# Side-chain choices in a minibinder for a Methanosarcina protein

The starting design is a 94-residue minibinder with no reliably predicted position on its target, a carbohydrate binding family 6 protein from Methanosarcina (possibly a single domain of it). All structures and effects on binding come from a prediction model rather than from experiment.

Target: MLPVANFSSNVTEGYVSLSVQFTDLSENATSVNWDFGDGNYSTEQNPVHTYFAAGNYTVNLTAVNENGTSSMIANITVLEKPVSQWDFSPKEPASGDVLNIKGGIFREKKSTYL

Starting design: SDSGGGGGDSEKNFRVLVILINFYLDQVKKNPKAFKSAVVAITEYLKDKDFSKEQLRKILELLEELKELVKDIKDKELKKEFEELIEKVRERIQ

Backbone model:
């Protein structure tokens, strides 16, 4: 019976540095090989892998037994941390009204939801 | 395992390793960047498993075939790692 590669991850997206727990769900596999898409590899069954740079990574799990191989892929997206609104405060002082001025100038930090 | 120079677990492990190496021979033909994956996977599979000397000779033949496929790859450190793997297999045959 051929192996059936299958896996899950605890996240598929997050900010750098992103640690991802992968879980092997393969059937009929004697061994597995992980290619994390960033030049790193593992033969652990349920590895934790950390991505240190932003990018889109294709993860490939290969399951092997005495009858053959099977592979499954999925993508992990690693994002740069968002810039807080303080980082773009070219406020328009100007005229008098505008800005941002409250406490922090505004709390428009979208970093809270990823 | 010590049960088995040519016995049950050794024969199963041998079939798996042959399939693994043939898989990587095909992948490396398509894309030489798969060579690093091959070295990692083959090294790990050989690390703690017993094989008969006849099985190791057949494994060595396949590894020599992979070596020929990658002879022009410029990553000297990876090629050295692979050569060390081959030499460890030769030592186990003796």
């Amino acid at each position: 019976m051929l192996p059936v590669a299958n896996f899950s991850s605890n996240v598929t997206e997050g900010y750098v540095s992103l640690s991802v727990q992968f879980t092997d769900l393969s059937e009929n596999a004697t061994s597995v090989n992980w290619d994390f898409g960033d030049g790193n590899y593992s033969t652990e069954q349920n590895p934790v892998h950390t991505y240190f740079a932003a990018g889109n990574y294709t993860v490939n799990l290969t399951a092997v037994n005495e009858n053959g191989t099977s592979s499954m892929i999925a993508n992990i997206t690693v994002l740069e941390k968002p810039v807080s609104q303080w980082d773009f405060s070219p406020k328009e002082p100007a005229s008098g009204d505008v800005l941002n001025i409250k406490g922090g100038i505004f709390r428009e930090k979208k970093s809270t939801y990823l | 395992s010590d049960s088995g120079g040519g016995g049950g677990d050794s024969e199963k492990n041998f079939r798996v390793l042959v399939i693994l190496i043939n898989f990587y021979l095909d992948q490396v033909k398509k894309n030489p960047k798969a060579f690093k994956s091959a070295v990692v996977a083959i090294t790990e599979y050989l690390k703690d498993k017993d094989f008969s000397k006849e099985q190791l000779r057949k494994i060595l033949e396949l590894l020599e075939e992979l070596k020929e496929l990658v002879k022009d790859i410029k990553d000297k450190e990876l090629k050295k790692e692979f050569e060390e793997l081959i030499e460890k297999v030769r030592e186990r045959i003796q």

Each variant makes one replacement in the template, the best design so far.

## 1. Glu44Gln

Problem: What does removing a negative charge from binder helix 2 with Glu44Gln do?

Solution: The replacement is predicted to be harmless but no help. Neither version settles on the target, so there are no dependable contacts to compare. Glu44 stays.

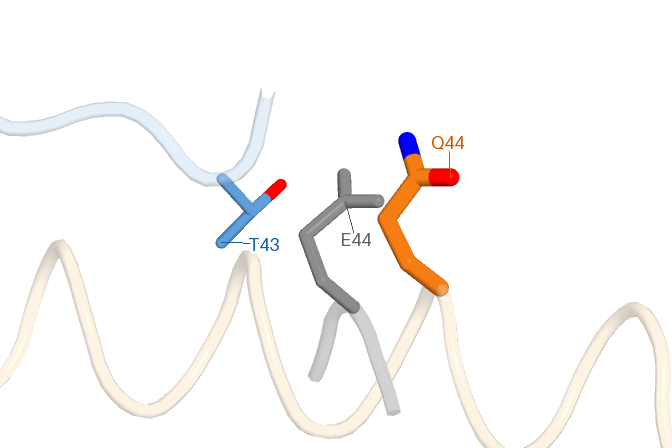
Glu44Gln near target Thr43, with the old side chain gray, the new one orange and the target blue. The close-ups each come from a single predicted structure, whose polar contacts are dashed; the discussion ignores those that don't recur across predictions.

## 2. Ile19Leu

Problem: How does Ile19Leu, which moves a side-chain branch in helix 1, fare?

Solution: It is predicted to be harmful. Placement remains uncertain, so contacts cannot explain the loss. Ile19 is kept.

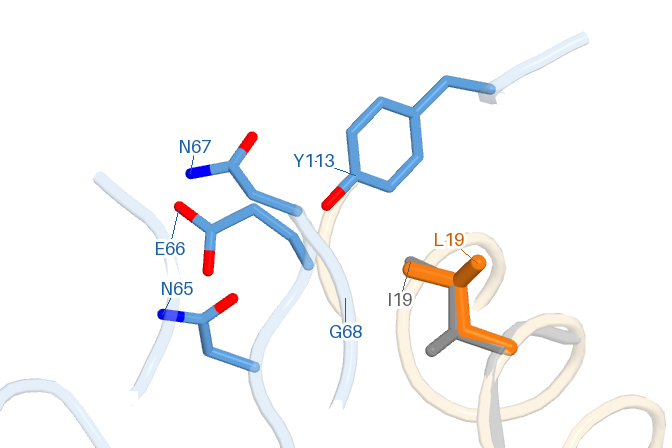
Ile19Leu with target Asn65, Glu66, Asn67 and Gly68.

## 3. Ile19Lys

Problem: What happens when Ile19Lys puts a charge there?

Solution: The predicted effect is harmful, again without a reliable pose. Since leucine also loses, isoleucine's shape may matter beyond its hydrophobicity. The template stands.

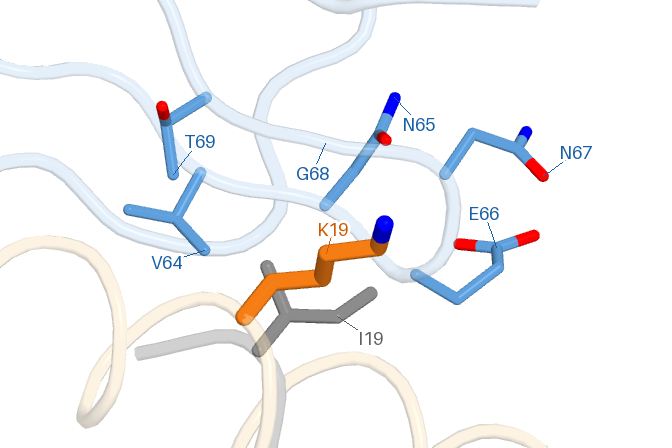
Ile19Lys with target residues Val64 through Thr69.

## 4. Ser37Thr

Problem: What does Ser37Thr achieve by adding a methyl group in helix 2?

Solution: This is predicted to be helpful. The previously unplaced binder now docks with Thr37 against target Tyr41, perhaps because the methyl offers the ring more nonpolar surface. The variant becomes the template.

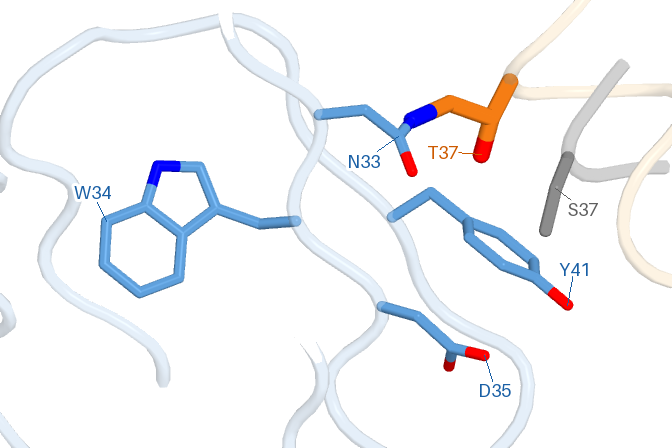
Ser37Thr with target Asn33, Trp34, Asp35 and Tyr41.

## 5. Tyr24Ala

Problem: What follows from removing a ring in helix 1 with Tyr24Ala?

Solution: The prediction is strongly harmful. Tyr24 rests against target Asn33 and hydrogen-bonds to it. Alanine offers neither ring nor hydroxyl, and the pose becomes uncertain, suggesting that tyrosine steadies this template. Tyr24 stays.

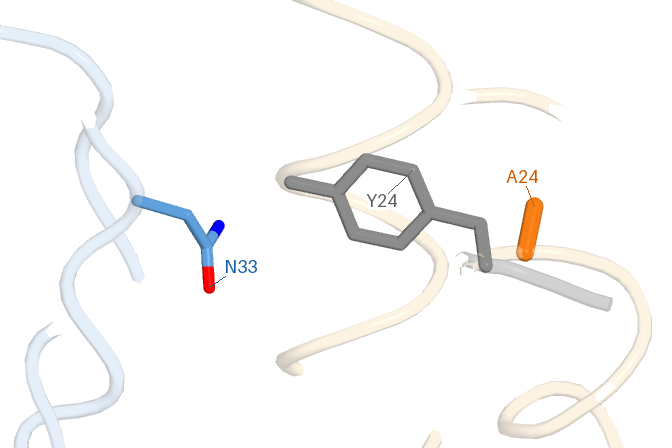
Tyr24Ala beside target Asn33.

## 6. Val16Ala

Problem: How does Val16Ala, a smaller side chain in helix 1, compare?

Solution: Alanine is predicted to be helpful. Valine touches target Thr30, Asn65 and Glu66, and alanine keeps only Glu66. However, binder Ile19 now meets target Val64, and binder Asn31 hydrogen-bonds to target Tyr41. Less bulk may let the helix settle better. Ala16 is carried forward.

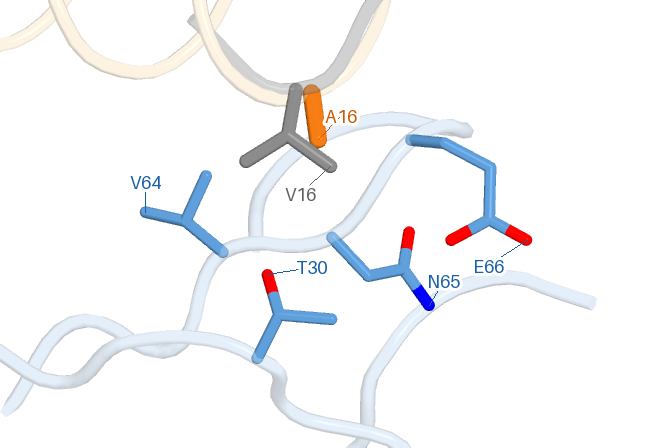
Val16Ala with target Thr30, Val64, Asn65 and Glu66.

## 7. Glu44Lys

Problem: What does reversing a charge in helix 2 with Glu44Lys do?

Solution: The reversal is predicted to be helpful. Neither side chain holds a lasting contact with the target, so contacts do not explain it. Longer-range attraction to this acidic target is one possibility. Lys44 joins the template.

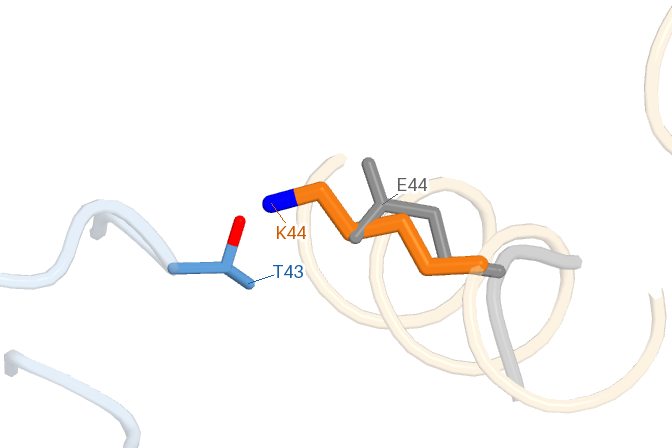
Glu44Lys near target Thr43.

## 8. Asp2Asn

Problem: What is the effect of Asp2Asn in the binder's N-terminal loop?

Solution: It is predicted to be harmless, with no clear gain. Neither residue engages the target consistently, which may be why this charge matters little. Asp2 remains.

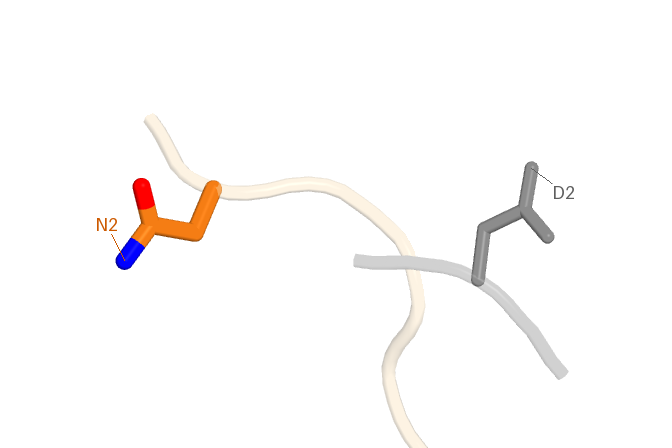
Asp2Asn, with no target residue close enough to draw.

## 9. Leu20Trp

Problem: How does a large ring in helix 1, introduced by Leu20Trp, perform?

Solution: Tryptophan is predicted to be very harmful. Leucine lies against target Val64. Tryptophan spreads over target Ser31, Val32, Asn33, Thr62 and Val64 and hydrogen-bonds to Ser31, but binder Ala16 loses target Glu66. The ring may lever the helix out of place despite its added contacts. Leu20 is kept.

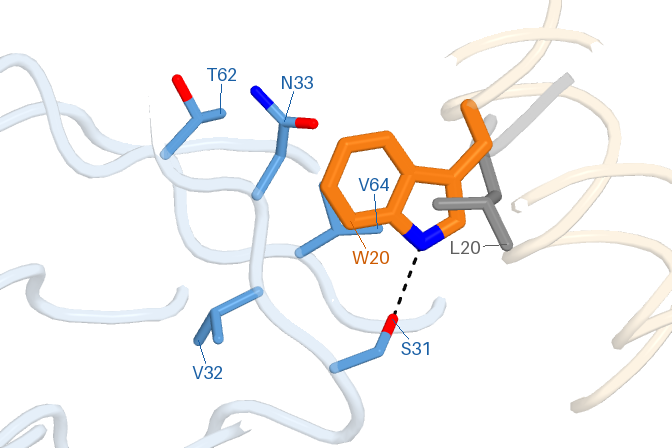
Leu20Trp with target Ser31, Val32, Asn33, Thr62 and Val64.

## 10. Lys12Tyr

Problem: What comes of Lys12Tyr, an aromatic replacement early in helix 1?

Solution: A strongly harmful effect is predicted. Both residues touch target Glu66, so the contact itself does not explain it. Losing a positive charge beside that acid may be the cause, although no salt bridge is modelled. Lys12 stays.

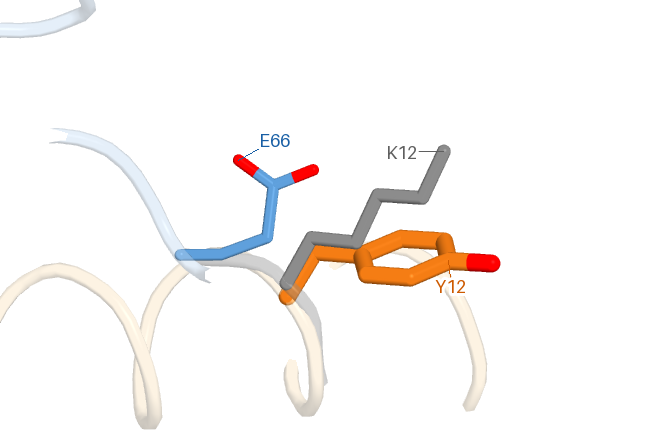
Lys12Tyr beside target Glu66.

## 11. Lys12Thr

Problem: How does the small, polar side chain of Lys12Thr compare?

Solution: It too is predicted to be very harmful. Threonine still touches target Glu66, and its small size argues against bulk as the shared cause. The template is unchanged.

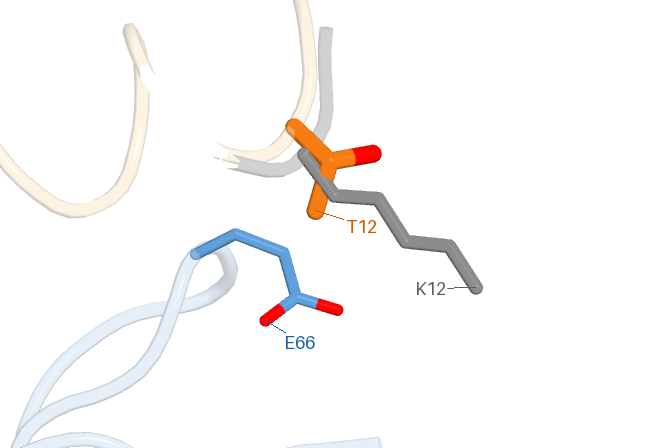
Lys12Thr beside target Glu66.

## 12. Thr37Ser

Problem: What does Thr37Ser do by restoring the original residue in helix 2?

Solution: The reversal is predicted to be harmless, though no improvement. Threonine sits against target Tyr41, Ser42 and Thr43, while serine only grazes these and Asn33. The methyl seems less important now, perhaps because later replacements support the pose. Thr37 remains.

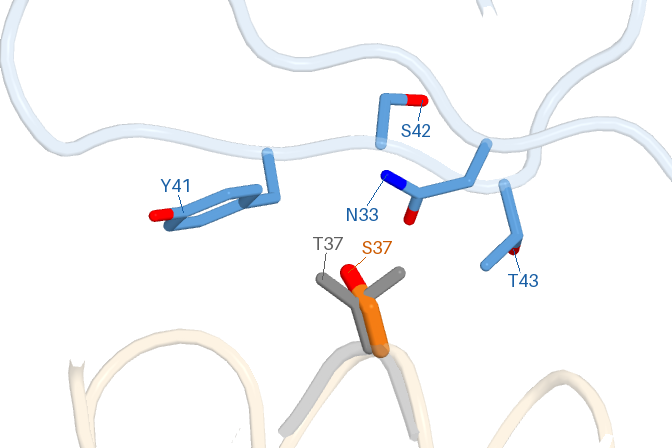
Thr37Ser with target Asn33, Tyr41, Ser42 and Thr43.

## 13. Lys12His

Problem: What does the imidazole ring of Lys12His bring to helix 1?

Solution: The predicted result is severely harmful. Lysine's contact with target Glu66 gives way to an uncertain pose. Histidine is mostly uncharged at neutral pH, so all the replacements here fit a need for lysine's charge or flexible reach. Lys12 is retained.

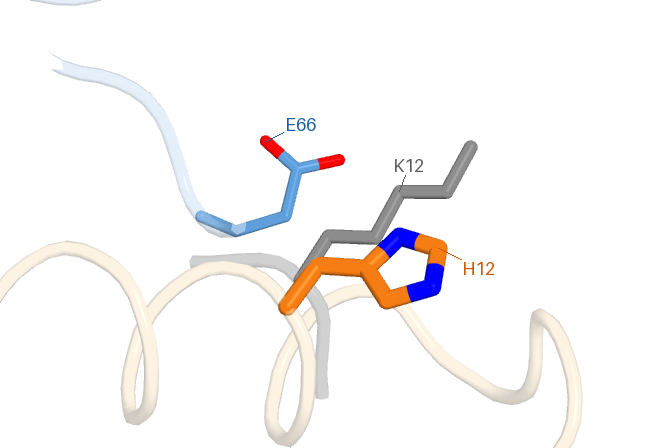
Lys12His beside target Glu66.

## 14. Ala41Gly

Problem: What happens when Ala41Gly removes a methyl from helix 2?

Solution: Glycine is predicted to be helpful, despite its usual cost to helices. Both residues only brush target Thr43. Elsewhere, binder Gln27 meets target Tyr41 and binder Lys44 hydrogen-bonds to the backbone of target Thr43, while binder Tyr24 loses its hydrogen bond and packing with target Asn33. The extra room may let the binder shift. Gly41 is adopted.

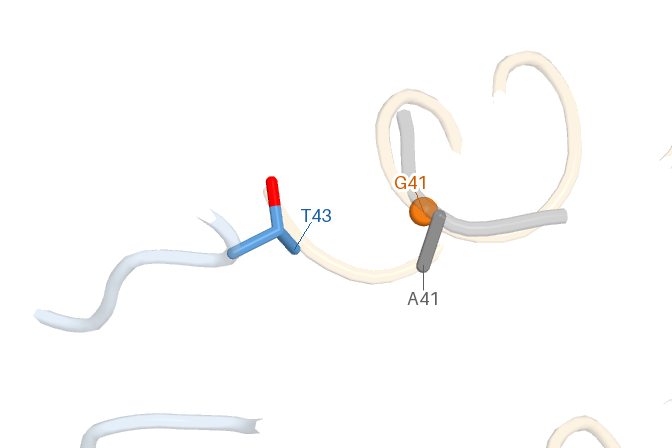
Ala41Gly near target Thr43.

## 15. Val40Ile

Problem: How does lengthening a helix 2 side chain with Val40Ile turn out?

Solution: It is predicted to be harmless, without benefit. Either residue just skims target Thr43. Binder Lys44 loses its hydrogen bond to that residue's backbone, suggesting that the bond is not decisive alone. Val40 stays.

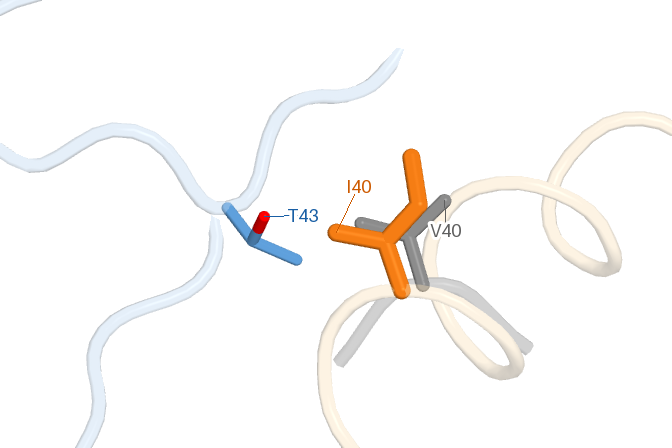
Val40Ile near target Thr43.

## 16. Asn31Ala

Problem: What does Asn31Ala do in the loop between helices 1 and 2?

Solution: Alanine is predicted to be helpful. Asparagine leans on target Tyr41 and hydrogen-bonds to it, whereas alanine hardly reaches it. The contacts do not explain the gain, though an exposed hydrogen bond can be worth little when water competes. Ala31 enters the template.

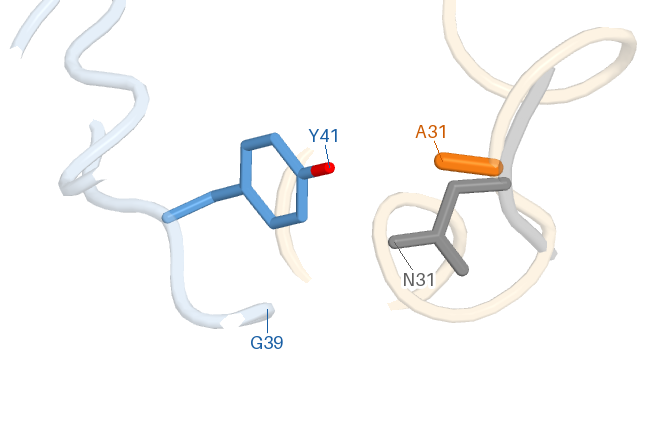
Asn31Ala with target Gly39 and Tyr41.

## 17. Lys44Arg

Problem: What changes when Lys44Arg swaps one positive group for another in helix 2?

Solution: The swap is predicted to be harmless, with no real advantage. Both residues hydrogen-bond to target Thr43, including its backbone. Arginine adds a salt bridge to target Glu44, but positive charge itself may be what counts. Lys44 is kept.

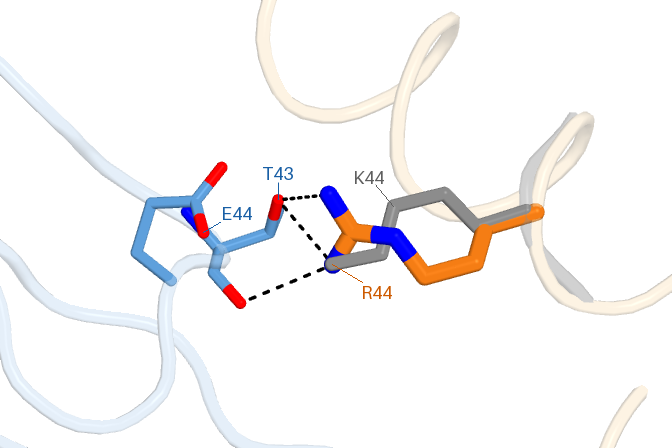
Lys44Arg with target Thr43 and Glu44.

## What this target wants

The best design combines Val16Ala, Asn31Ala, Ser37Thr, Ala41Gly and Glu44Lys. It has a confidently modelled interface and is predicted to be far better than the start.

Final design: SDSGGGGGDSEKNFRALVILINFYLDQVKKAPKAFKTAVVGITKYLKDKDFSKEQLRKILELLEELKELVKDIKDKELKKEFEELIEKVRERIQ

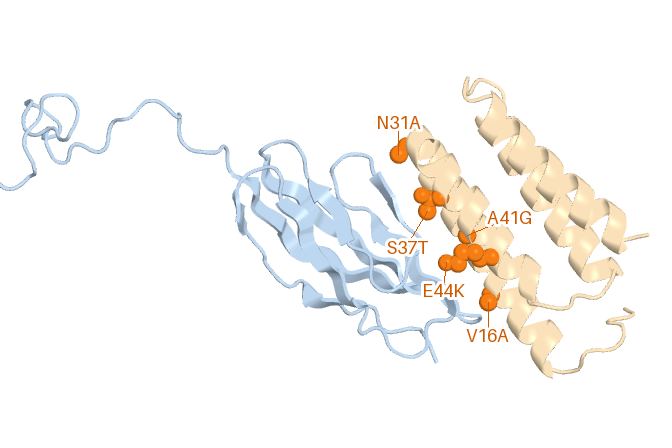
The final complex, with the target pale blue, the binder pale orange and side chains that differ from the start as orange spheres.

Binder helix 1 carries much of the modelled interface. Its Lys12, Arg15 and Ala16 meet target Glu66, and Ile19 covers target Val64, Glu66, Asn67 and Gly68. Binder Leu20 lies on target Ser31 and Val64, and Phe23 on target Asn33 and Thr62. The predictions favor lysine at binder position 12, a small residue at 16, isoleucine at 19 and a medium-sized hydrophobic residue at 20.

Target Tyr41 is the other focus, met by binder Gln27, Ala34 and Thr37. Nearby, binder Lys33 touches target Gly39, and binder Lys44 hydrogen-bonds to target Thr43. Here the predictions favor alanine at binder position 31, threonine at 37 (with serine tolerated later), glycine at 41 and a positive side chain at 44.

They disfavor tyrosine, threonine or histidine at binder position 12, tryptophan at 20, and leucine or lysine at 19, the last two tested only before the binder had a settled pose. Alanine at 24 is also disfavored in an early template, although Tyr24 later loses its target contacts. Across these predictions, making room is often more helpful than adding a contact.